Interviewer: The target is a DUF1232 domain-containing protein from Flexivirga, possibly a single domain of it: MGDAIEGIGLARLLASASFRRSREVAAQLAGDAAGLRQLLADVERKVFAVGSLTSSPRGVHVDIAGAMVEAHLEELTEPGLTAERRAVLTSDPRPRVVIAALHYLVTERDVVPDWLPTGHLDDLLVLQWASDVARGDLPLV

The starting binder is a nanobody, numbered sequentially along its chain: QVQLVESGGGLVQAEGSLRLSCLVSGDISSALSMGWYRQAPGKQREFVARIRPNDDTTYADSVRGRFTISKDNSKKTLYLQMGSLQPEDTAVYYCRLLTSDLYWGQGTQVTVSS

The two are predicted to dock like this:
Amino acid sequence: MGDAIEGIGLARLLASASFRRSREVAAQLAGDAAGLRQLLADVERKVFAVGSLTSSPRGVHVDIAGAMVEAHLEELTEPGLTAERRAVLTSDPRPRVVIAALHYLVTERDVVPDWLPTGHLDDLLVLQWASDVARGDLPLV
Amino acid sequence: QVQLVESGGGLVQAEGSLRLSCLVSGDISSALSMGWYRQAPGKQREFVARIRPNDDTTYADSVRGRFTISKDNSKKTLYLQMGSLQPEDTAVYYCRLLTSDLYWGQGTQVTVSS
């Protein structure tokens, strides 16, 4: 059940219309400090509402992705940020993929009931992949 | 406006213990989560531990079983109990608070000697 289904499922998830829309939204959010704060707040509300997210085997990836976005947000809001540095931060594809994965988490309607231990497996697989890409452990796609 | 002040860092031998504290000045009634992060020289800031209002906790795999996050709402203080410390735990440790805004402390240095 696990690894073979996860591999097939991840490729399909990354190619899905839902994830492509999340990538589009992430491009808009990458330079939007207020939007990123709202995204992080929405993530925390999702975690609070869906207790199985933190108890899942990959639940730590929600927190890792959140920390990456928080670091990006800190750089965007640094006093004295130059227009050149802002453009570099905003165009960086690595934070964008993490932002997309978090947006996918908070907007995805799962077909598996939330009270099951595997109810958000697709969201967590996408988050793990995005974190690995952002750290340089996997290539950008 | 909220300020976070970390304390309790220092030099400790391997296998030793430290307890970090983070005092929060200001209103924490709207806090969504609190956490500890760390940054070693030349590396990205990494997640260590997080605690939510319902006391749900999450740890990075590298510290699970060795570190314990806790909070005391009456003292407006977040704690990180660090045990079985190793040289790779050497870093500046930052307290983080998420409300409608994101707050970081200035950091406290932890150095673990072999």
């Amino acid at each position: 059940m696990g690894d073979a289904i996860e591999g097939i499922g991840l490729a399909r998830l990354l190619a899905s219309a839902s994830f492509r829309r999340s990538r589009e939204v992430a491009a808009q959010l990458a330079g939007d400090a207020a939007g990123l704060r709202q995204l992080l707040a929405d993530v925390e509300r999702k975690v609070f509402a869906v207790g199985s997210l933190t108890s899942s085997p990959r639940g730590v990836h929600v927190d890792i992705a959140g920390a990456m976005v928080e670091a990006h947000l800190e750089e965007l809001t640094e006093p004295g940020l130059t227009a050149e540095r802002r453009a570099v931060l905003t165009s960086d594809p690595r934070p964008r993929v993490v932002i997309a994965a978090l947006h996918y988490l908070v907007t995805e309607r799962d077909v598996v009931p939330d009270w099951l231990p595997t109810g958000h497996l697709d969201d967590l697989l996408v988050l793990q992949w995005a974190s690995d890409v952002a750290r340089g452990d996997l290539p950008l796609v | 406006q909220v300020q976070l002040v970390e304390s309790g860092g220092g030099l400790v031998q391997a296998e030793g213990s430290l307890r970090l504290s983070c005092l929060v000045s200001g209103d924490i009634s709207s806090a969504l989560s609190m956490g500890w992060y760390r940054q070693a020289p030349g590396k990205q800031r990494e997640f260590v531990a997080r605690i939510r209002p319902n006391d749900d906790t999450t740890y990075a795999d590298s510290v699970r079983g060795r570190f314990t996050i806790s909070k005391d709402n009456s003292k407006k203080t977040l704690y990180l109990q660090m045990g079985s410390l190793q040289p790779e735990d050497t870093a500046v440790y930052y307290c983080r608070l998420l409300t409608s805004d994101l707050y970081w402390g200035q950091g406290t240095q932890v150095t673990v000697s072999s």

Designer: Every structure and outcome here is a computed prediction, with no experiment to confirm it.

Interviewer: The first trial changes the binder with S33→R in CDR1 and R50→N in CDR2. What happens?

Designer: The pair is expected to help greatly and becomes the baseline. S33 only rests against target E44, whereas R33 adds salt bridges to target E44 and E70. N50 gives up R50's salt bridges to target E44, D63 and E70, but stays against D63 and hydrogen-bonds to it. Binder D56 loses its hydrogen bond to target T54. The positive charge may be better placed at 33, though neither change is tried alone.

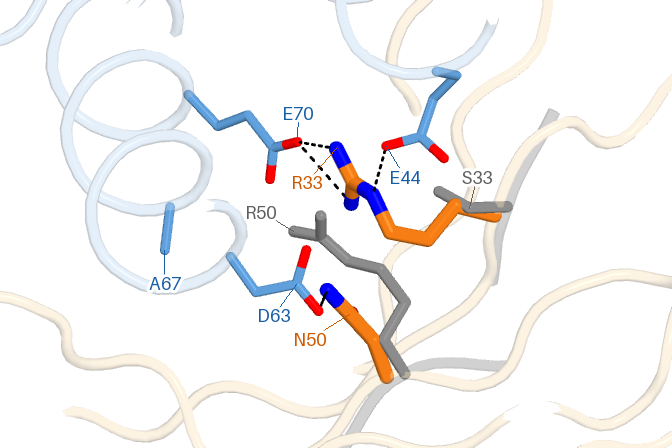
S33→R and R50→N near target E44, D63 and E70, with old side chains gray, new ones orange and target residues blue. Dashes in these pictures mark polar contacts in a single prediction; the text counts only contacts that most of the models share.

Interviewer: What about R52→H in CDR2 with R96→T in CDR3?

Designer: The calculation strongly disfavors them. In the baseline, R52 forms salt bridges with target E44 and D63 and touches V47, while R96 pairs with target E70 and E74. The variant has no reliable placement on the target, plausibly because both replacements are shorter and largely uncharged.

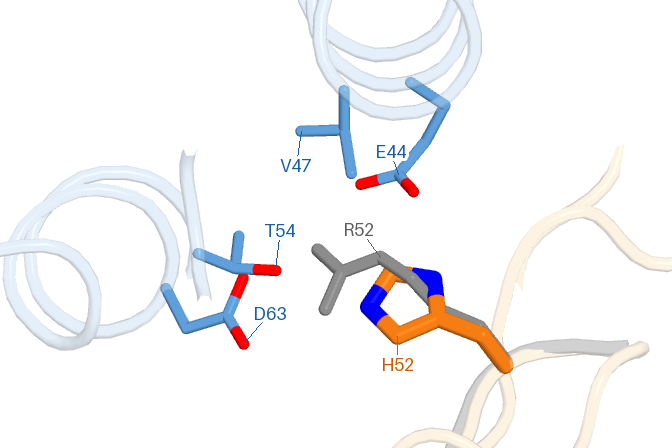
R52→H overlaid on the baseline pose, near target E44, V47 and D63.

Interviewer: And N50→D with T58→D, both in CDR2?

Designer: That is expected to hurt badly. N50 and T58 each hydrogen-bond to target D63, and the variant finds no dependable pose. Aspartates here would probably repel that carboxylate instead of donating to it.

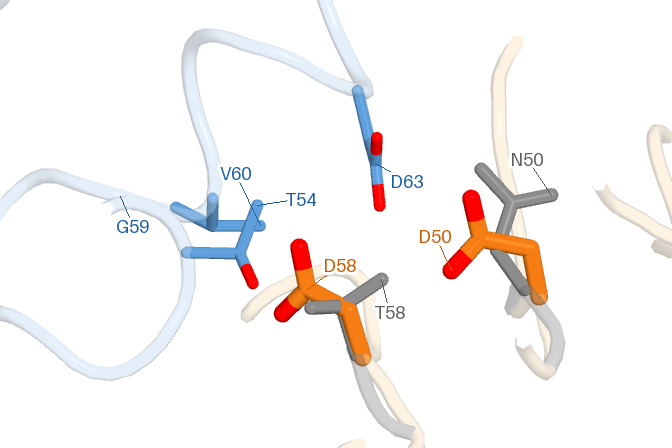
N50→D and T58→D overlaid on the baseline pose, near target V60 and D63.

Interviewer: How do L32→R in CDR1 and D101→K in CDR3 fare?

Designer: They are heavily disfavored, and the binder's position becomes uncertain. L32 lies against target A41 and E44, and D101 forms a salt bridge with target R37. Lysine would face a like charge there, so even this acidic site may not welcome positive charge everywhere.

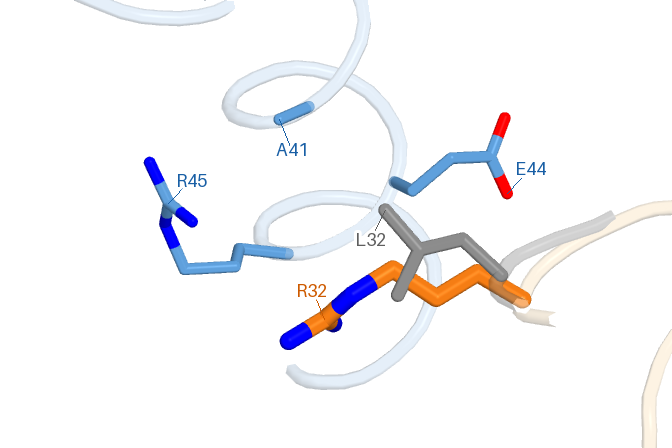
L32→R overlaid on the baseline pose, near target A41, E44 and R45.

Interviewer: Suppose the binder takes R33→V and T58→V.

Designer: Expect that to hurt a great deal. Valine can supply neither R33's salt bridges to target E44 and E70 nor T58's hydrogen bond to target D63. Either loss could explain why no convincing complex emerges.

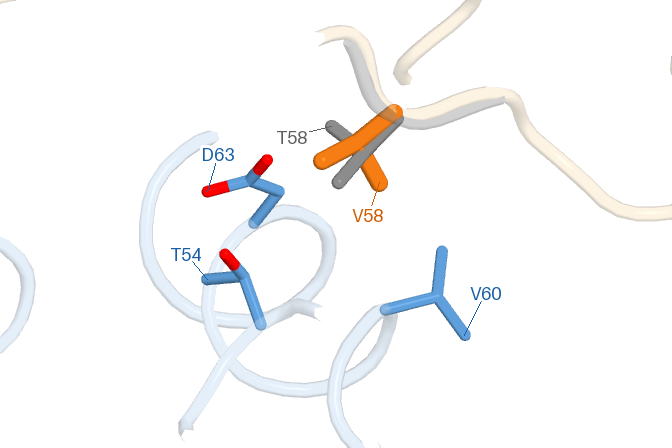
T58→V overlaid on the baseline pose, near target T54, V60 and D63.

Interviewer: What does R33→S do alongside R96→Y?

Designer: The combination is strongly disfavored, with no trustworthy pose. Both arginines reach target E70 in the baseline. Serine and tyrosine can donate hydrogen bonds, but those are presumably poor substitutes for charge among these glutamates.

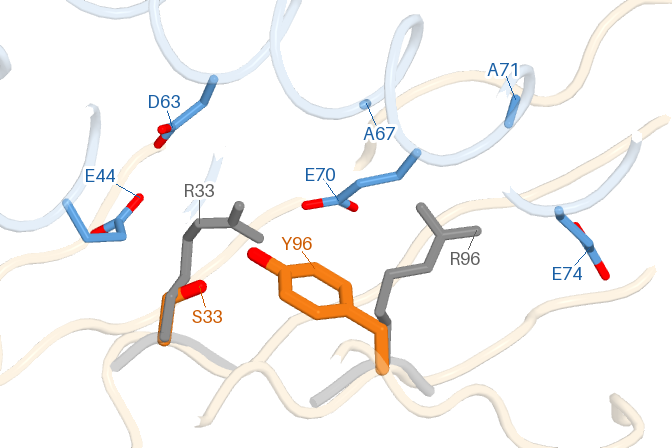
R33→S and R96→Y overlaid on the baseline pose, near target E44, E70 and E74.

Interviewer: And R33→K with R96→F?

Designer: These too are expected to hurt severely, leaving the docking unresolved. Lysine keeps the charge but lacks arginine's broad tip, which may help span target E44 and E70. Phenylalanine cannot form R96's salt bridges, however, so the lysine may not be to blame.

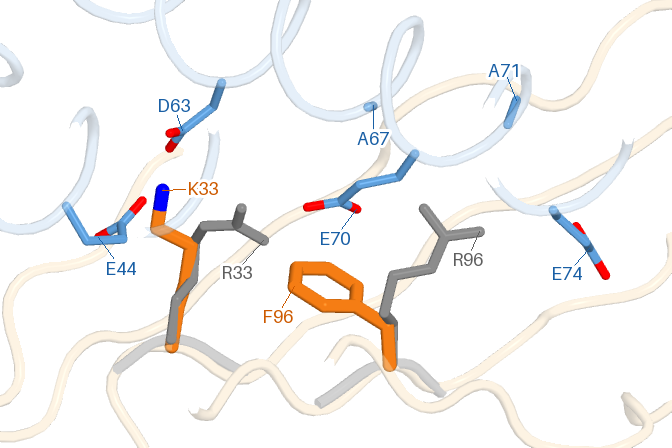
R33→K and R96→F overlaid on the baseline pose, near target E44, E70 and E74.

Interviewer: Take R52→W with L102→N in CDR3.

Designer: The calculation disfavors them by a wide margin and cannot place the binder with confidence. Tryptophan is bulky and has no charge for target E44 and D63. Asparagine replaces the nonpolar surface that L102 sets against target E70. Both could contribute.

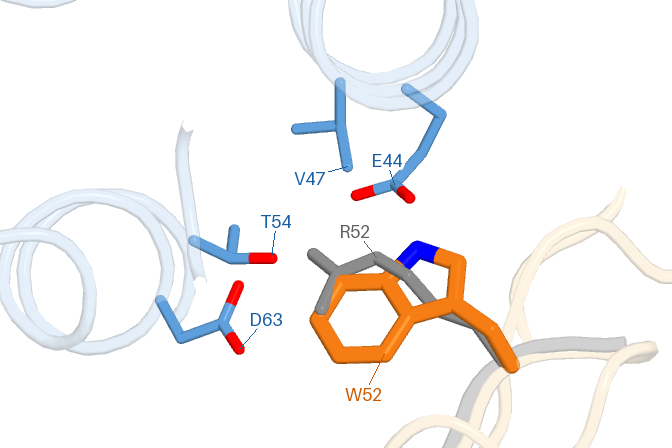
R52→W overlaid on the baseline pose, near target E44, V47 and D63.

Interviewer: What about S100→A in CDR3?

Designer: It is expected to help, and it joins R33 and N50 in the baseline. Serine and alanine alike only graze target R37, so the contacts do not explain the gain.

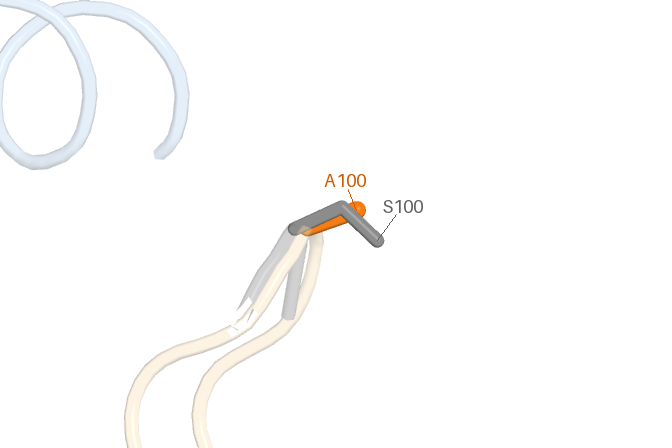
S100→A, with no target residue close enough to be drawn.

Interviewer: What if R33→S and N50→R restore the starting residues there?

Designer: That is strongly disfavored, and no firm pose remains. It removes R33's salt bridges to target E44 and E70 and replaces N50, which hydrogen-bonds to target D63. This agrees with the first trial: the arrangement seems to matter, since the net charge is the same either way.

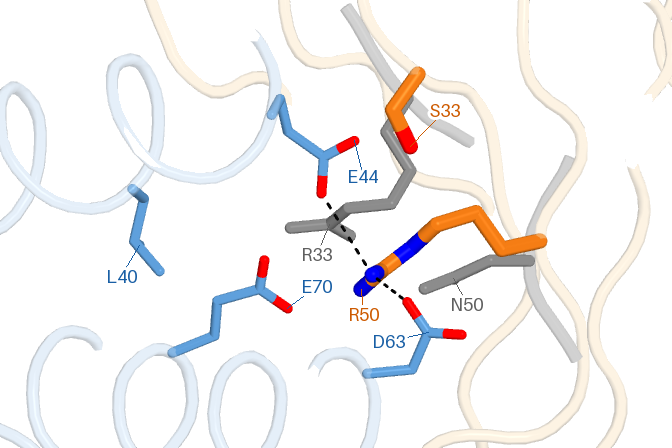
R33→S and N50→R near target E44, D63 and E70.

Interviewer: How does T58→I do?

Designer: This change alone is expected to hurt greatly. T58 sits against target V60 and D63, hydrogen-bonding to the latter, while the isoleucine variant has no settled placement. Isoleucine is also branched, but larger and without a hydroxyl, which suggests the spot needs a compact hydrogen-bond donor.

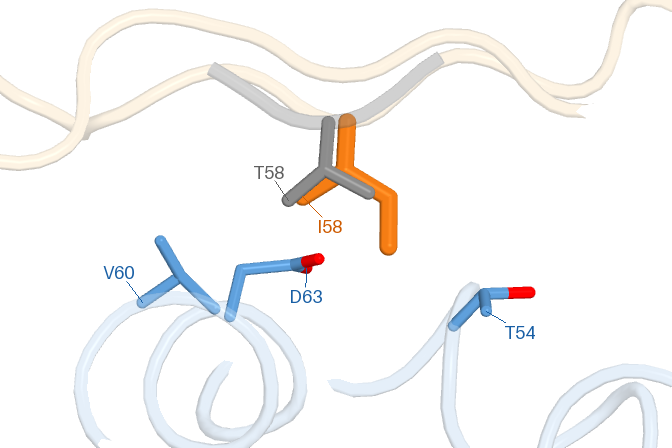
T58→I near target T54, V60 and D63.

Interviewer: And D56→A in CDR2 with L102→F?

Designer: The pair is heavily disfavored. Neither residue at 56 contacts the target consistently. F102 keeps leucine's contacts with target E70 and L73 and also reaches L40. Meanwhile, binder L98 trades target L40 for E44, binder T58 trades target V60 for T54, and binder L32 leaves target A41. The larger ring may disturb the fit of its neighbors, though an indirect effect of losing D56 is also possible.

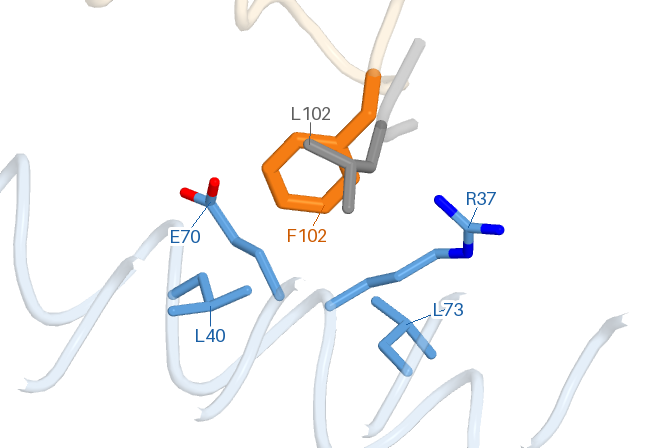
L102→F near target R37, L40, E70 and L73.

Interviewer: What comes of R52→L with L102→Y?

Designer: They are expected to hurt badly, and the pose becomes unreliable. Leucine might still touch target V47, but cannot replace R52's salt bridges to target E44 and D63. Tyrosine may also crowd the space that L102 fills beside target E70 and L73.

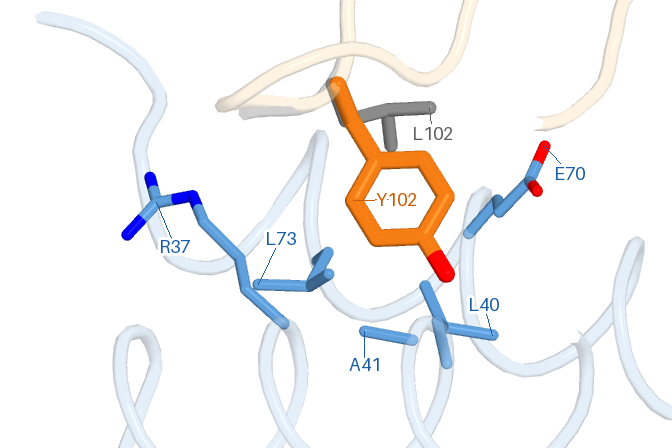
L102→Y overlaid on the baseline pose, near target L40, E70 and L73.

Interviewer: What does R96→A do?

Designer: It is strongly disfavored by itself. In the current baseline R96 forms a salt bridge with target E74, and with alanine no credible complex is predicted. The arginine therefore looks important, and its loss could account for the earlier outcomes with threonine, tyrosine and phenylalanine at 96.

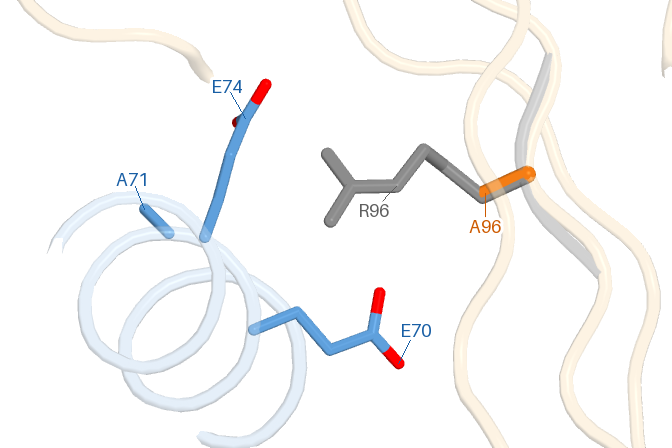
R96→A overlaid on the baseline pose, near target E70, A71 and E74.

Interviewer: And T58→N with L102→I?

Designer: Both keep their chemical character, yet together they are expected to hurt greatly, leaving no secure pose. Asparagine can donate a hydrogen bond but may not fit target V60 and D63 as threonine does. Isoleucine branches differently from leucine and may sit poorly against target E70 and L73. Shape could matter at either position.

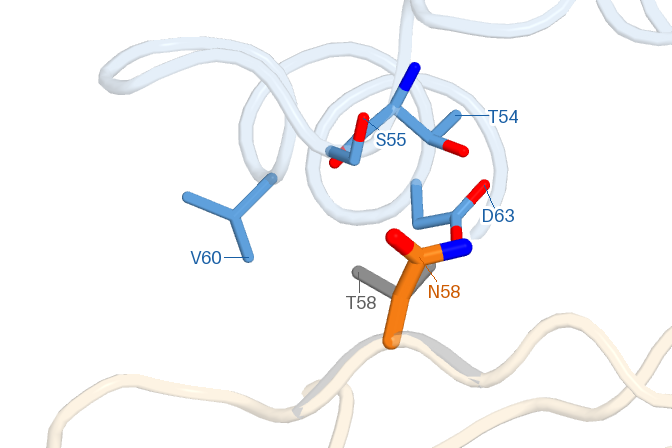
T58→N overlaid on the baseline pose, near target T54, V60 and D63.

Interviewer: Which design comes out best overall?

Designer: The one carrying S33→R, R50→N and S100→A. The calculation favors it far above the start and models its interface with confidence: QVQLVESGGGLVQAEGSLRLSCLVSGDISSALRMGWYRQAPGKQREFVANIRPNDDTTYADSVRGRFTISKDNSKKTLYLQMGSLQPEDTAVYYCRLLTADLYWGQGTQVTVSS

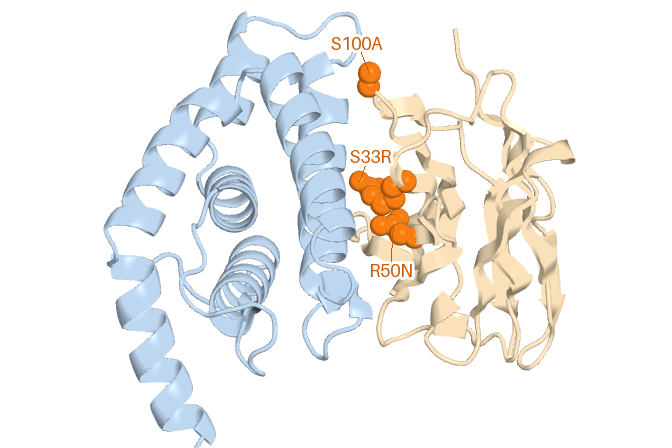
The whole final complex, with the target pale blue, the binder pale orange and side chains that differ from the start as orange spheres.

Interviewer: So what does this target want from a binder?

Designer: The predictions favor well-placed arginines facing its acidic, helical surface: binder R33 for target E44 and E70, R52 for E44 and D63, and R96 for E74. They favor compact, neutral donors, binder N50 and T58, beside target D63, and an acidic residue at 101 opposite target R37. Alanine is preferred over serine at binder position 100.

Binder leucines 32, 98 and 102 provide packing against target A41, L40 and L73, respectively. The framework also takes part, although no trial varies it: binder F47 covers target V60 and I64, Y37 hydrogen-bonds to target E70, and R45 and W104 engage target E74.

The predictions argue against removing the interface arginines, putting acids beside target D63, or replacing binder T58, L102 or D101. Of these cautions, those for R96 and T58 are the firmest, because the others rest on paired changes.